# Reshaping a minibinder for a DNA repair methyltransferase

The target is methylated-DNA--protein-cysteine methyltransferase from Candidatus Schekmanbacteria, a member of an enzyme family that repairs alkylated DNA.

Target sequence: MEGSHVIEIFYSSFESKIGRIFIAATKNGLCRLCLCNKENIFLKELKNGLKGEIEFNKSFTHLEQYINILRSYFQKKEKNLHLPVEFLFGTKFQKKVWMALRKIPYGETRSYNFIAKSISKNRASRAVGNAVGNNPIPIIIPCHRVIRKNGNLGGFALGIEIKKKLLKVESQL

The site is made of loops and neighboring helices. On the target, one loop carries Lys27 and Asn28, a longer stretch runs from Glu78 to Phe87, and the helices supply His62, Gln65, Tyr66, Ile69, Met99 and Arg102.

Starting binder, 69 residues: SEEELEEALKKMSVEELKELFIEFAKRGLKAEANRVYLELMRRAGGRAAEEVMDMLAAMNPEGFYEFLQ

The two are predicted to dock like this:
């Protein structure tokens, strides 16, 4: 029988200097970005944590403008990745953290403690670290720009080598 | 249709796109506003599009946060 509303998710992929990127969006904005080699793995991860009936539509056309802007970012022609997003999951705290990450300017970094302080949770640096690591849309939500106070890179959702590459993209003259 | 919207947006000036974005955002037409925003970024770059986001935030902070961030 017909159930509740169906969430329609469009997805596509492209090659980049950091590897193959899969990206997904709803009509409201980007909802997921992963660095992975296989479509079925991406779709499994995309389904994880989602509820209800979901329709996945592979469509370069629906993702084309997002992909073109990301390509320009990797070519160092575009520094602003304030693209429309929609968080299909996440606690209120997680979303607060991810929105705070968006405020970190291109080419700059902030500590985990700085992010915790910026959302009025000064003692929550560990919880911030967890939320940063669960970022569903890395690069766009710039979790790579968060490092430890001592300068140590810490962890990263796409792996520390990718974090280094993204920081290098943003540090060029 | 999406195709018709895309063709219409390509014919609009940057100033017309800014006005259209704000109109769609005020009406809660998120998908349409997102499409206009992407065209603004393509045509005028991220800084120009960011200016529109700043204007919207100043005029309607609650709507802005629900809409794009």
């Amino acid at each position: 029988m017909e159930g509740s509303h169906v969430i329609e998710i469009f997805y596509s992929s492209f090659e980049s200097k950091i590897g193959r990127i899969f990206i997904a969006a709803t009509k409201n904005g980007l909802c997921r970005l992963c660095l992975c080699n296989k479509e079925n793995i991406f779709l499994k991860e995309l389904k994880n944590g989602l509820k209800g009936e979901i329709e996945f539509n592979k469509s370069f056309t629906h993702l084309e403008q997002y992909i073109n802007i990301l390509r320009s970012y990797f070519q160092k022609k575009e520094k602003n990745l304030h693209l429309p997003v929609e968080f299909l999951f996440g606690t209120k705290f997680q979303k607060k953290v991810w929105m705070a990450l968006r405020k970190i300017p291109y080419g700059e970094t902030r500590s985990y403690n700085f992010i915790a302080k910026s959302i009025s949770k000064n003692r929550a640096s560990r919880a911030v670290g967890n939320a940063v690591g669960n970022n569903p849309i890395p690069i766009i939500i710039p979790c790579h720009r968060v490092i430890r106070k001592n300068g140590n890179l810490g962890g990263f959702a796409l792996g520390i080598e990718i974090k280094k590459k993204l920081l290098k993209v943003e540090s060029q003259l | 249709s999406e195709e018709e919207l895309e063709e219409a947006l390509k014919k609009m000036s940057v100033e017309e796109l800014k006005e259209l974005f704000i109109e769609f955002a005020k009406r809660g037409l998120k998908a349409e506003a997102n499409r206009v925003y992407l065209e603004l970024m393509r045509r005028a770059g991220g800084r120009a599009a960011e200016e529109v986001m700043d204007m919207l935030a100043a005029m309607n902070p609650e709507g802005f946060y629900e809409f794009l961030q």

The binder meets this surface mainly through its third helix. Each candidate is built from the best design so far, called the parent, and compared with it. All structures and binding changes here come from computer predictions, not from measurements.

## Glutamine 69 to glutamate

This substitution is predicted to leave binding about the same. The binder's terminal Gln69 only grazes the target's Met99, and the glutamate cannot be placed with confidence, so its contacts are unknown. The parent stays.

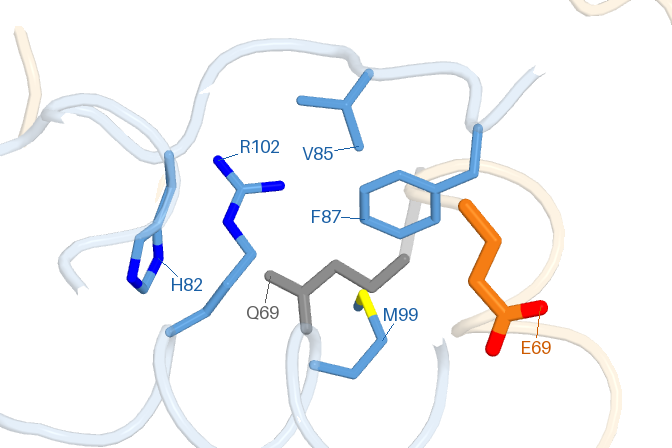
Glutamine 69 to glutamate near the target's Phe87 and Met99, with the old side chain gray, the new one orange and target residues blue. The close-ups each come from a single predicted structure, whose polar contacts are dashed; the text counts only contacts that most of the models share.

## Lysine 30 to glutamine, leucine 68 to phenylalanine

No real change in affinity is expected from this pair. Gln30 rests against the target's Asn28 as the lysine does, while Phe68 touches the target's His82 in place of Pro84. One contact is traded for another, and neither substitution is kept.

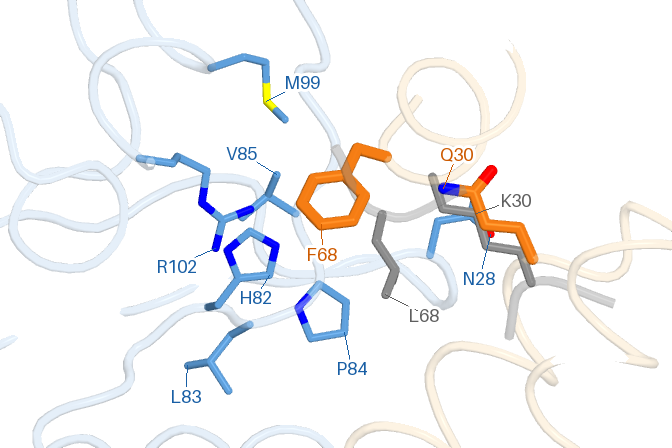
Lysine 30 to glutamine and leucine 68 to phenylalanine, with the target's Asn28, His82 and Pro84.

## Asparagine 34 to threonine

Threonine here is predicted to boost binding. Like asparagine, it hydrogen bonds to the backbone of the target's Asn28 and touches Pro84, but it also nestles against Asn28. Its hydroxyl and methyl groups probably suit a spot that calls for both polar and nonpolar contact.

Nearby, the binder's Lys30 gains a hydrogen bond to the target's Val85 backbone, and its Ala31 backbone gains one to Asn28, although contacts with the target's His62 and Gln65 drop away. This candidate becomes the parent.

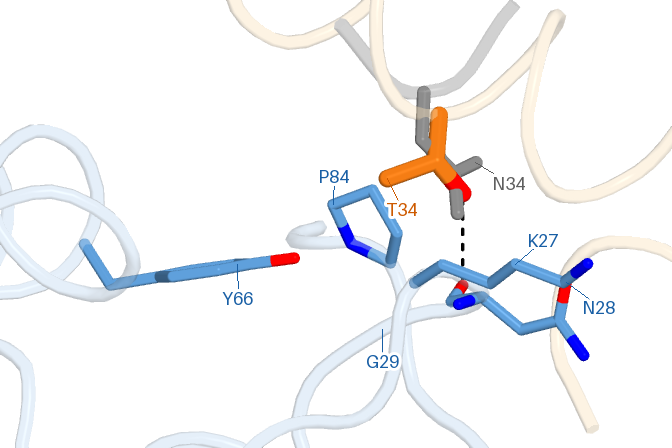
Asparagine 34 to threonine beside the target's Asn28 and Pro84.

## Methionine 41 to tryptophan, arginine 42 to lysine

Together these are expected to enhance affinity greatly. Met41 in the parent lies against the target's Ile69, whereas the broad tryptophan ring reaches Ile69, Glu78, Asn80 and Leu83. Position 42 only brushes the target's Gln65 with either side chain. Better filling by tryptophan is the likelier explanation, though the pair is not separated. Both are carried forward.

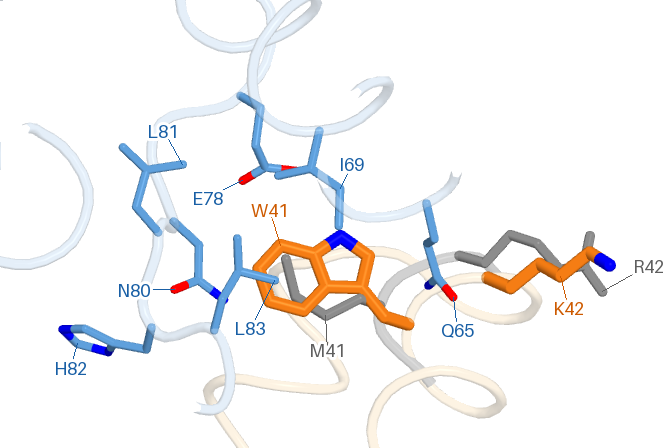
Methionine 41 to tryptophan and arginine 42 to lysine, with the target's Gln65, Ile69, Glu78, Asn80 and Leu83.

## Threonine 34 to asparagine

Restoring asparagine is predicted to diminish binding. The hydrogen bond to the target's Asn28 backbone survives, but the snug contact with that residue goes, as does the binder's Gln69 contact with the target's Phe87. Threonine is thus favored in a second background, and it stays.

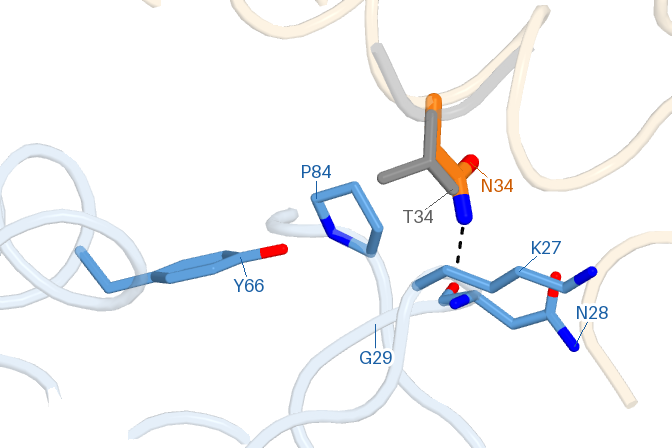
Threonine 34 to asparagine next to the target's Asn28 and Pro84.

## Lysine 30 to glycine, methionine 53 to lysine

This candidate is expected to reduce affinity. Lys30 leans on the target's Asn28 and hydrogen bonds to the Val85 backbone, and glycine has no side chain for either job. Glycine also tends to destabilize helices. Position 53 remains at the fringe of the target's His82, so the loss at 30 is the more visible cause, without being isolated. The parent stands.

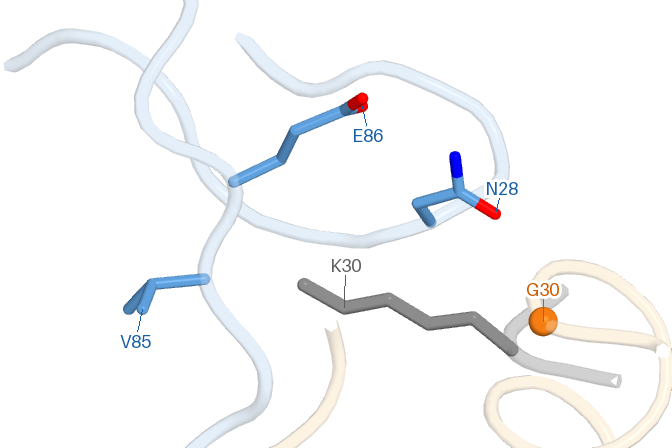
Lysine 30 to glycine near the target's Asn28, Val85 and Glu86.

## Glycine 46 to aspartate, glutamine 69 to arginine

Predicted binding diminishes sharply. The backbone of Gly46 hydrogen bonds to the target's Asn80; aspartate loses that bond and brings a negative charge close to the target's Glu78. In this parent, Gln69 touches the target's Phe87 and Met99 and shares a backbone hydrogen bond with Phe87, but arginine merely skims them. Either change could be costly, and both are dropped.

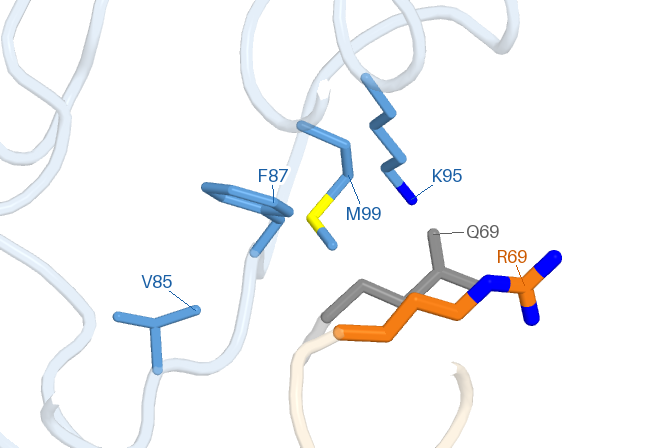
Glutamine 69 to arginine near the target's Val85, Phe87, Lys95 and Met99.

## Glutamate 6 to aspartate

Affinity is expected to hold steady. Neither side chain makes lasting contact with the target from this spot on the first helix, and the charge is conserved. The parent keeps its glutamate.

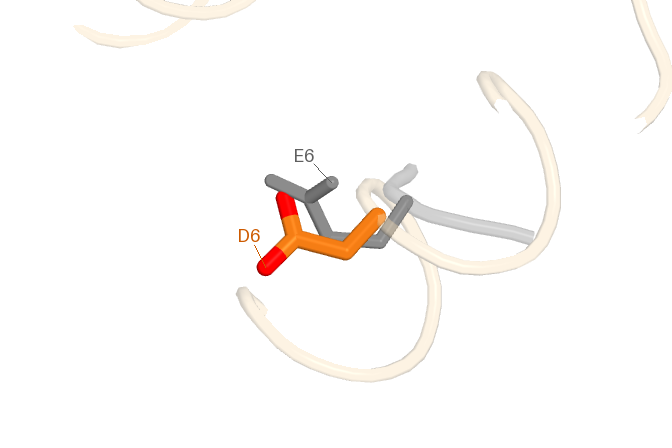
Glutamate 6 to aspartate, with no target residue close enough to draw.

## Arginine 35 to glutamine, methionine 53 to leucine

The model predicts a boost in binding. Leu53 settles against the target's His82, which methionine hardly reaches, perhaps because a branched nonpolar side chain sits better against the ring. Arg35 has no steady target contact in this parent, and neither does glutamine. The binder's Leu38 and Leu68 each lose a contact, so the interface explains the gain only in part. Both substitutions join the parent.

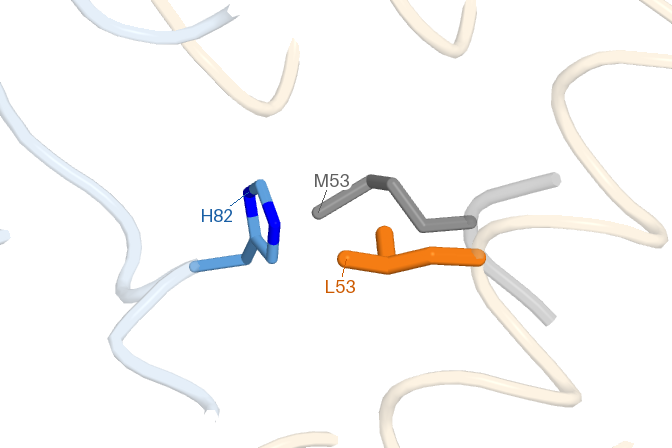
Methionine 53 to leucine beside the target's His82.

## Valine 52 to alanine, phenylalanine 67 to methionine

These two are expected to enhance affinity. Position 52 has no lasting target contact either way. Met67 keeps phenylalanine's contact with the target's Pro84 and adds a backbone-to-backbone hydrogen bond with Val85.

The binder's Leu68 also gains contact with the target's Met99 and Arg102, and its Gln69 bonds to the Phe87 backbone. A flexible methionine may let the whole tail lie closer, though alanine could contribute too. This is the new parent.

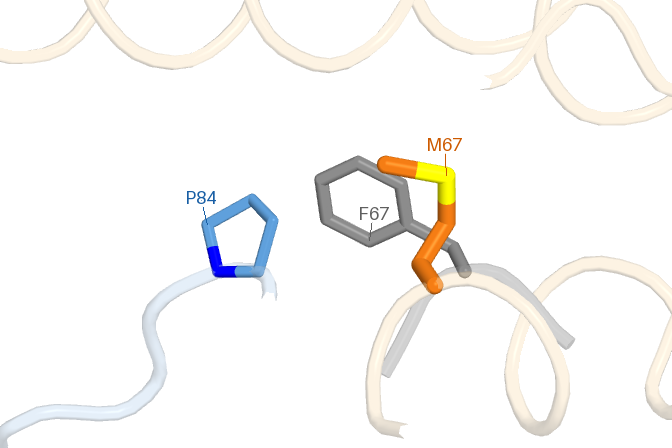
Phenylalanine 67 to methionine at the target's Pro84.

## Leucine 38 to threonine, glutamate 50 to lysine

Here the prediction is diminished binding. Leu38 spans the target's Gln65 and Tyr66, while the shorter, more polar threonine reaches only Tyr66. Lys50 makes fuller contact with the target's Asn80 and His82 than glutamate does, but also reverses the charge. The cost cannot be assigned to either alone, and the parent is retained.

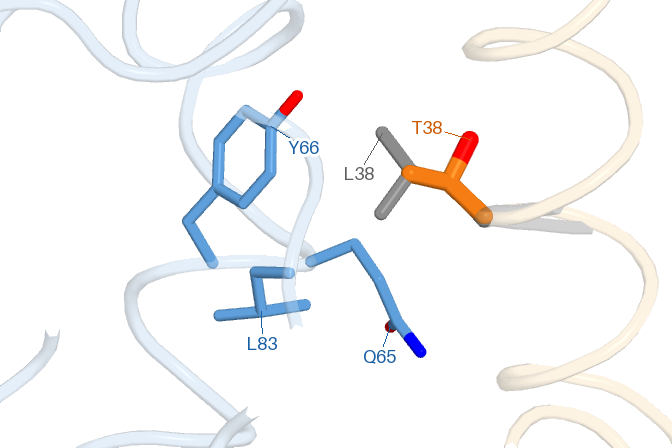
Leucine 38 to threonine with the target's Gln65, Tyr66 and Leu83.

## Glutamine 69 to isoleucine

Isoleucine at the binder's end is expected to reduce affinity. It still touches the target's Met99, and its backbone bonds to Arg102, but it gives up both the hydrogen bond and the side-chain contact with Phe87. Elsewhere, the binder's Lys30 loses its bond to the target's Val85. A shifted pose may be responsible, and glutamine stays.

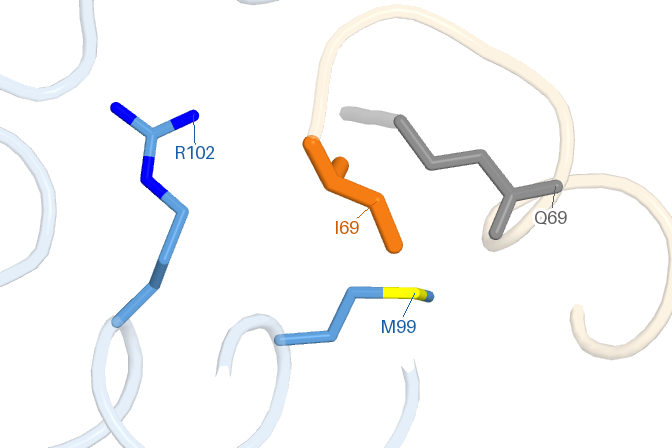
Glutamine 69 to isoleucine near the target's Met99 and Arg102, with the old binder laid onto the new pose.

## Tryptophan 41 to tyrosine, methionine 67 to tyrosine

A large reduction in affinity is expected. Tyr41 keeps contact with the target's Ile69 and Leu83 and even adds hydrogen bonds to Glu78 and the Asn80 backbone, though its ring is smaller than tryptophan's. Tyr67 scarcely meets the target's Pro84 and Val85, losing methionine's backbone bond, and the binder's Leu68 lets go of the target's Arg102. The loosened tail may outweigh the new bonds, but either tyrosine could be at fault. Neither is kept.

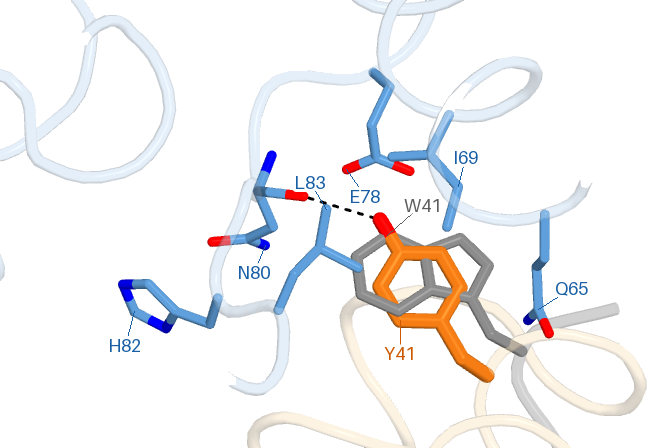
Tryptophan 41 to tyrosine among the target's Ile69, Glu78, Asn80 and Leu83.

## Threonine 34 to leucine, glutamate 50 to arginine

This pair is predicted to diminish binding substantially. Leucine still touches the target's Asn28 and Pro84 but cannot supply threonine's hydrogen bond. Arg50 gains a hydrogen bond and closer contact with the target's His82. The result fits the idea that position 34 needs polarity as well as shape, although the charge reversal at 50 may share the blame. The parent is unchanged.

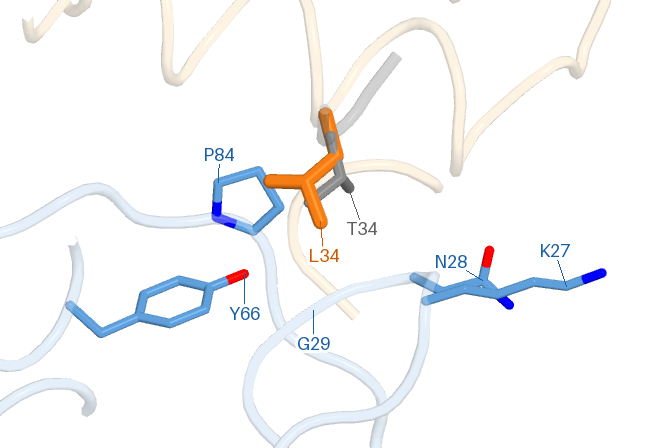
Threonine 34 to leucine facing the target's Asn28 and Pro84.

## Tyrosine 37 to lysine

On its own, this substitution is expected to reduce affinity steeply. Lysine keeps tyrosine's hydrogen bond to the target's His82 backbone and its contact with Pro84, and adds another bond to His82, so the local contacts do not explain the drop.

The binder's Met67, however, loses the target's Pro84, and its Lys30 loses Val85. The aromatic ring may support this part of the interface in a way a flexible, charged chain cannot. Tyrosine remains.

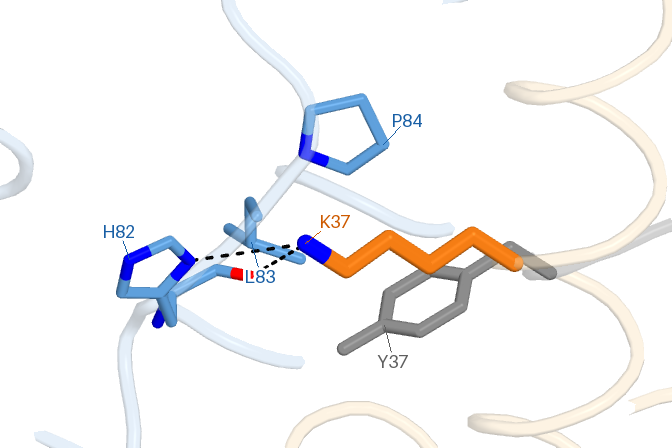
Tyrosine 37 to lysine along the target's His82, Leu83 and Pro84.

## Leucine 38 to phenylalanine

Phenylalanine is predicted to diminish binding. It extends leucine's reach from the target's Gln65 and Tyr66 to Ile69, Leu83 and Pro84, yet the binder's Thr34 loses its close fit against the target's Asn28, and its Glu2 loses a bond to His62. The larger ring may be nudging the helix out of place. Leucine is retained.

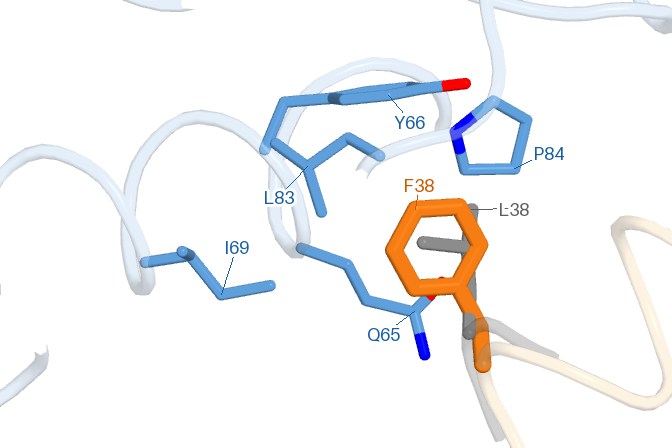
Leucine 38 to phenylalanine among the target's Gln65, Tyr66, Ile69, Leu83 and Pro84.

## The final design

The best design overall is the candidate that introduced Ala52 and Met67, and it also carries Thr34, Gln35, Trp41, Lys42 and Leu53. Its modelled interface is confident, and it is expected to have far greater affinity than the starting binder.

Final sequence: SEEELEEALKKMSVEELKELFIEFAKRGLKAEATQVYLELWKRAGGRAAEEALDMLAAMNPEGFYEMLQ

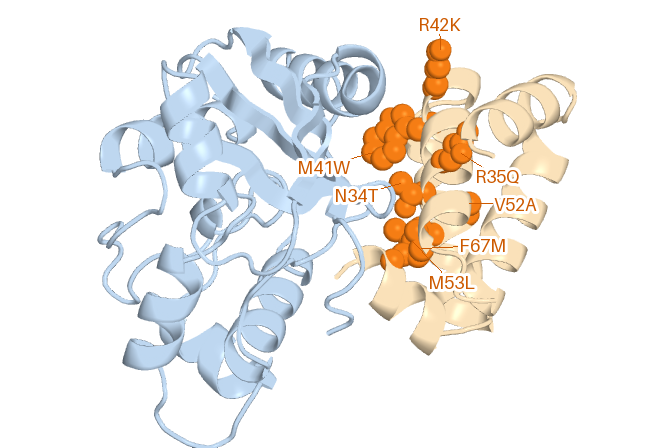
The whole final complex, with the target pale blue, the binder pale orange and the side chains that differ from the start as orange spheres.

## What this target wants from a binder

The predictions favor a third helix closely fitted to the target's loops and adjoining helix. At binder position 34, they prefer threonine, which both bonds to and rests against the target's Asn28. Position 37 favors tyrosine at the target's His82 and Pro84, and position 38 a medium-sized leucine across Gln65 and Tyr66. The best designs place a broad tryptophan at 41, against the target's Ile69, Glu78 and Leu83, and keep a long polar side chain at 30.

In the binder's tail, the favored arrangement has Met67 and Gln69 pairing their backbones with the target's Val85 and Phe87, and Leu68 against Met99 and Arg102.

The predictions argue against asparagine at 34, lysine at 37, phenylalanine at 38 and isoleucine at 69. From paired substitutions, they more tentatively discourage glycine at 30, leucine at 34, aspartate at 46 beside the target's Glu78, a positive charge at 50 and tyrosine at 41 or 67. Extra contacts alone are a poor guide, since several candidates add them while losing others and are predicted to bind more weakly.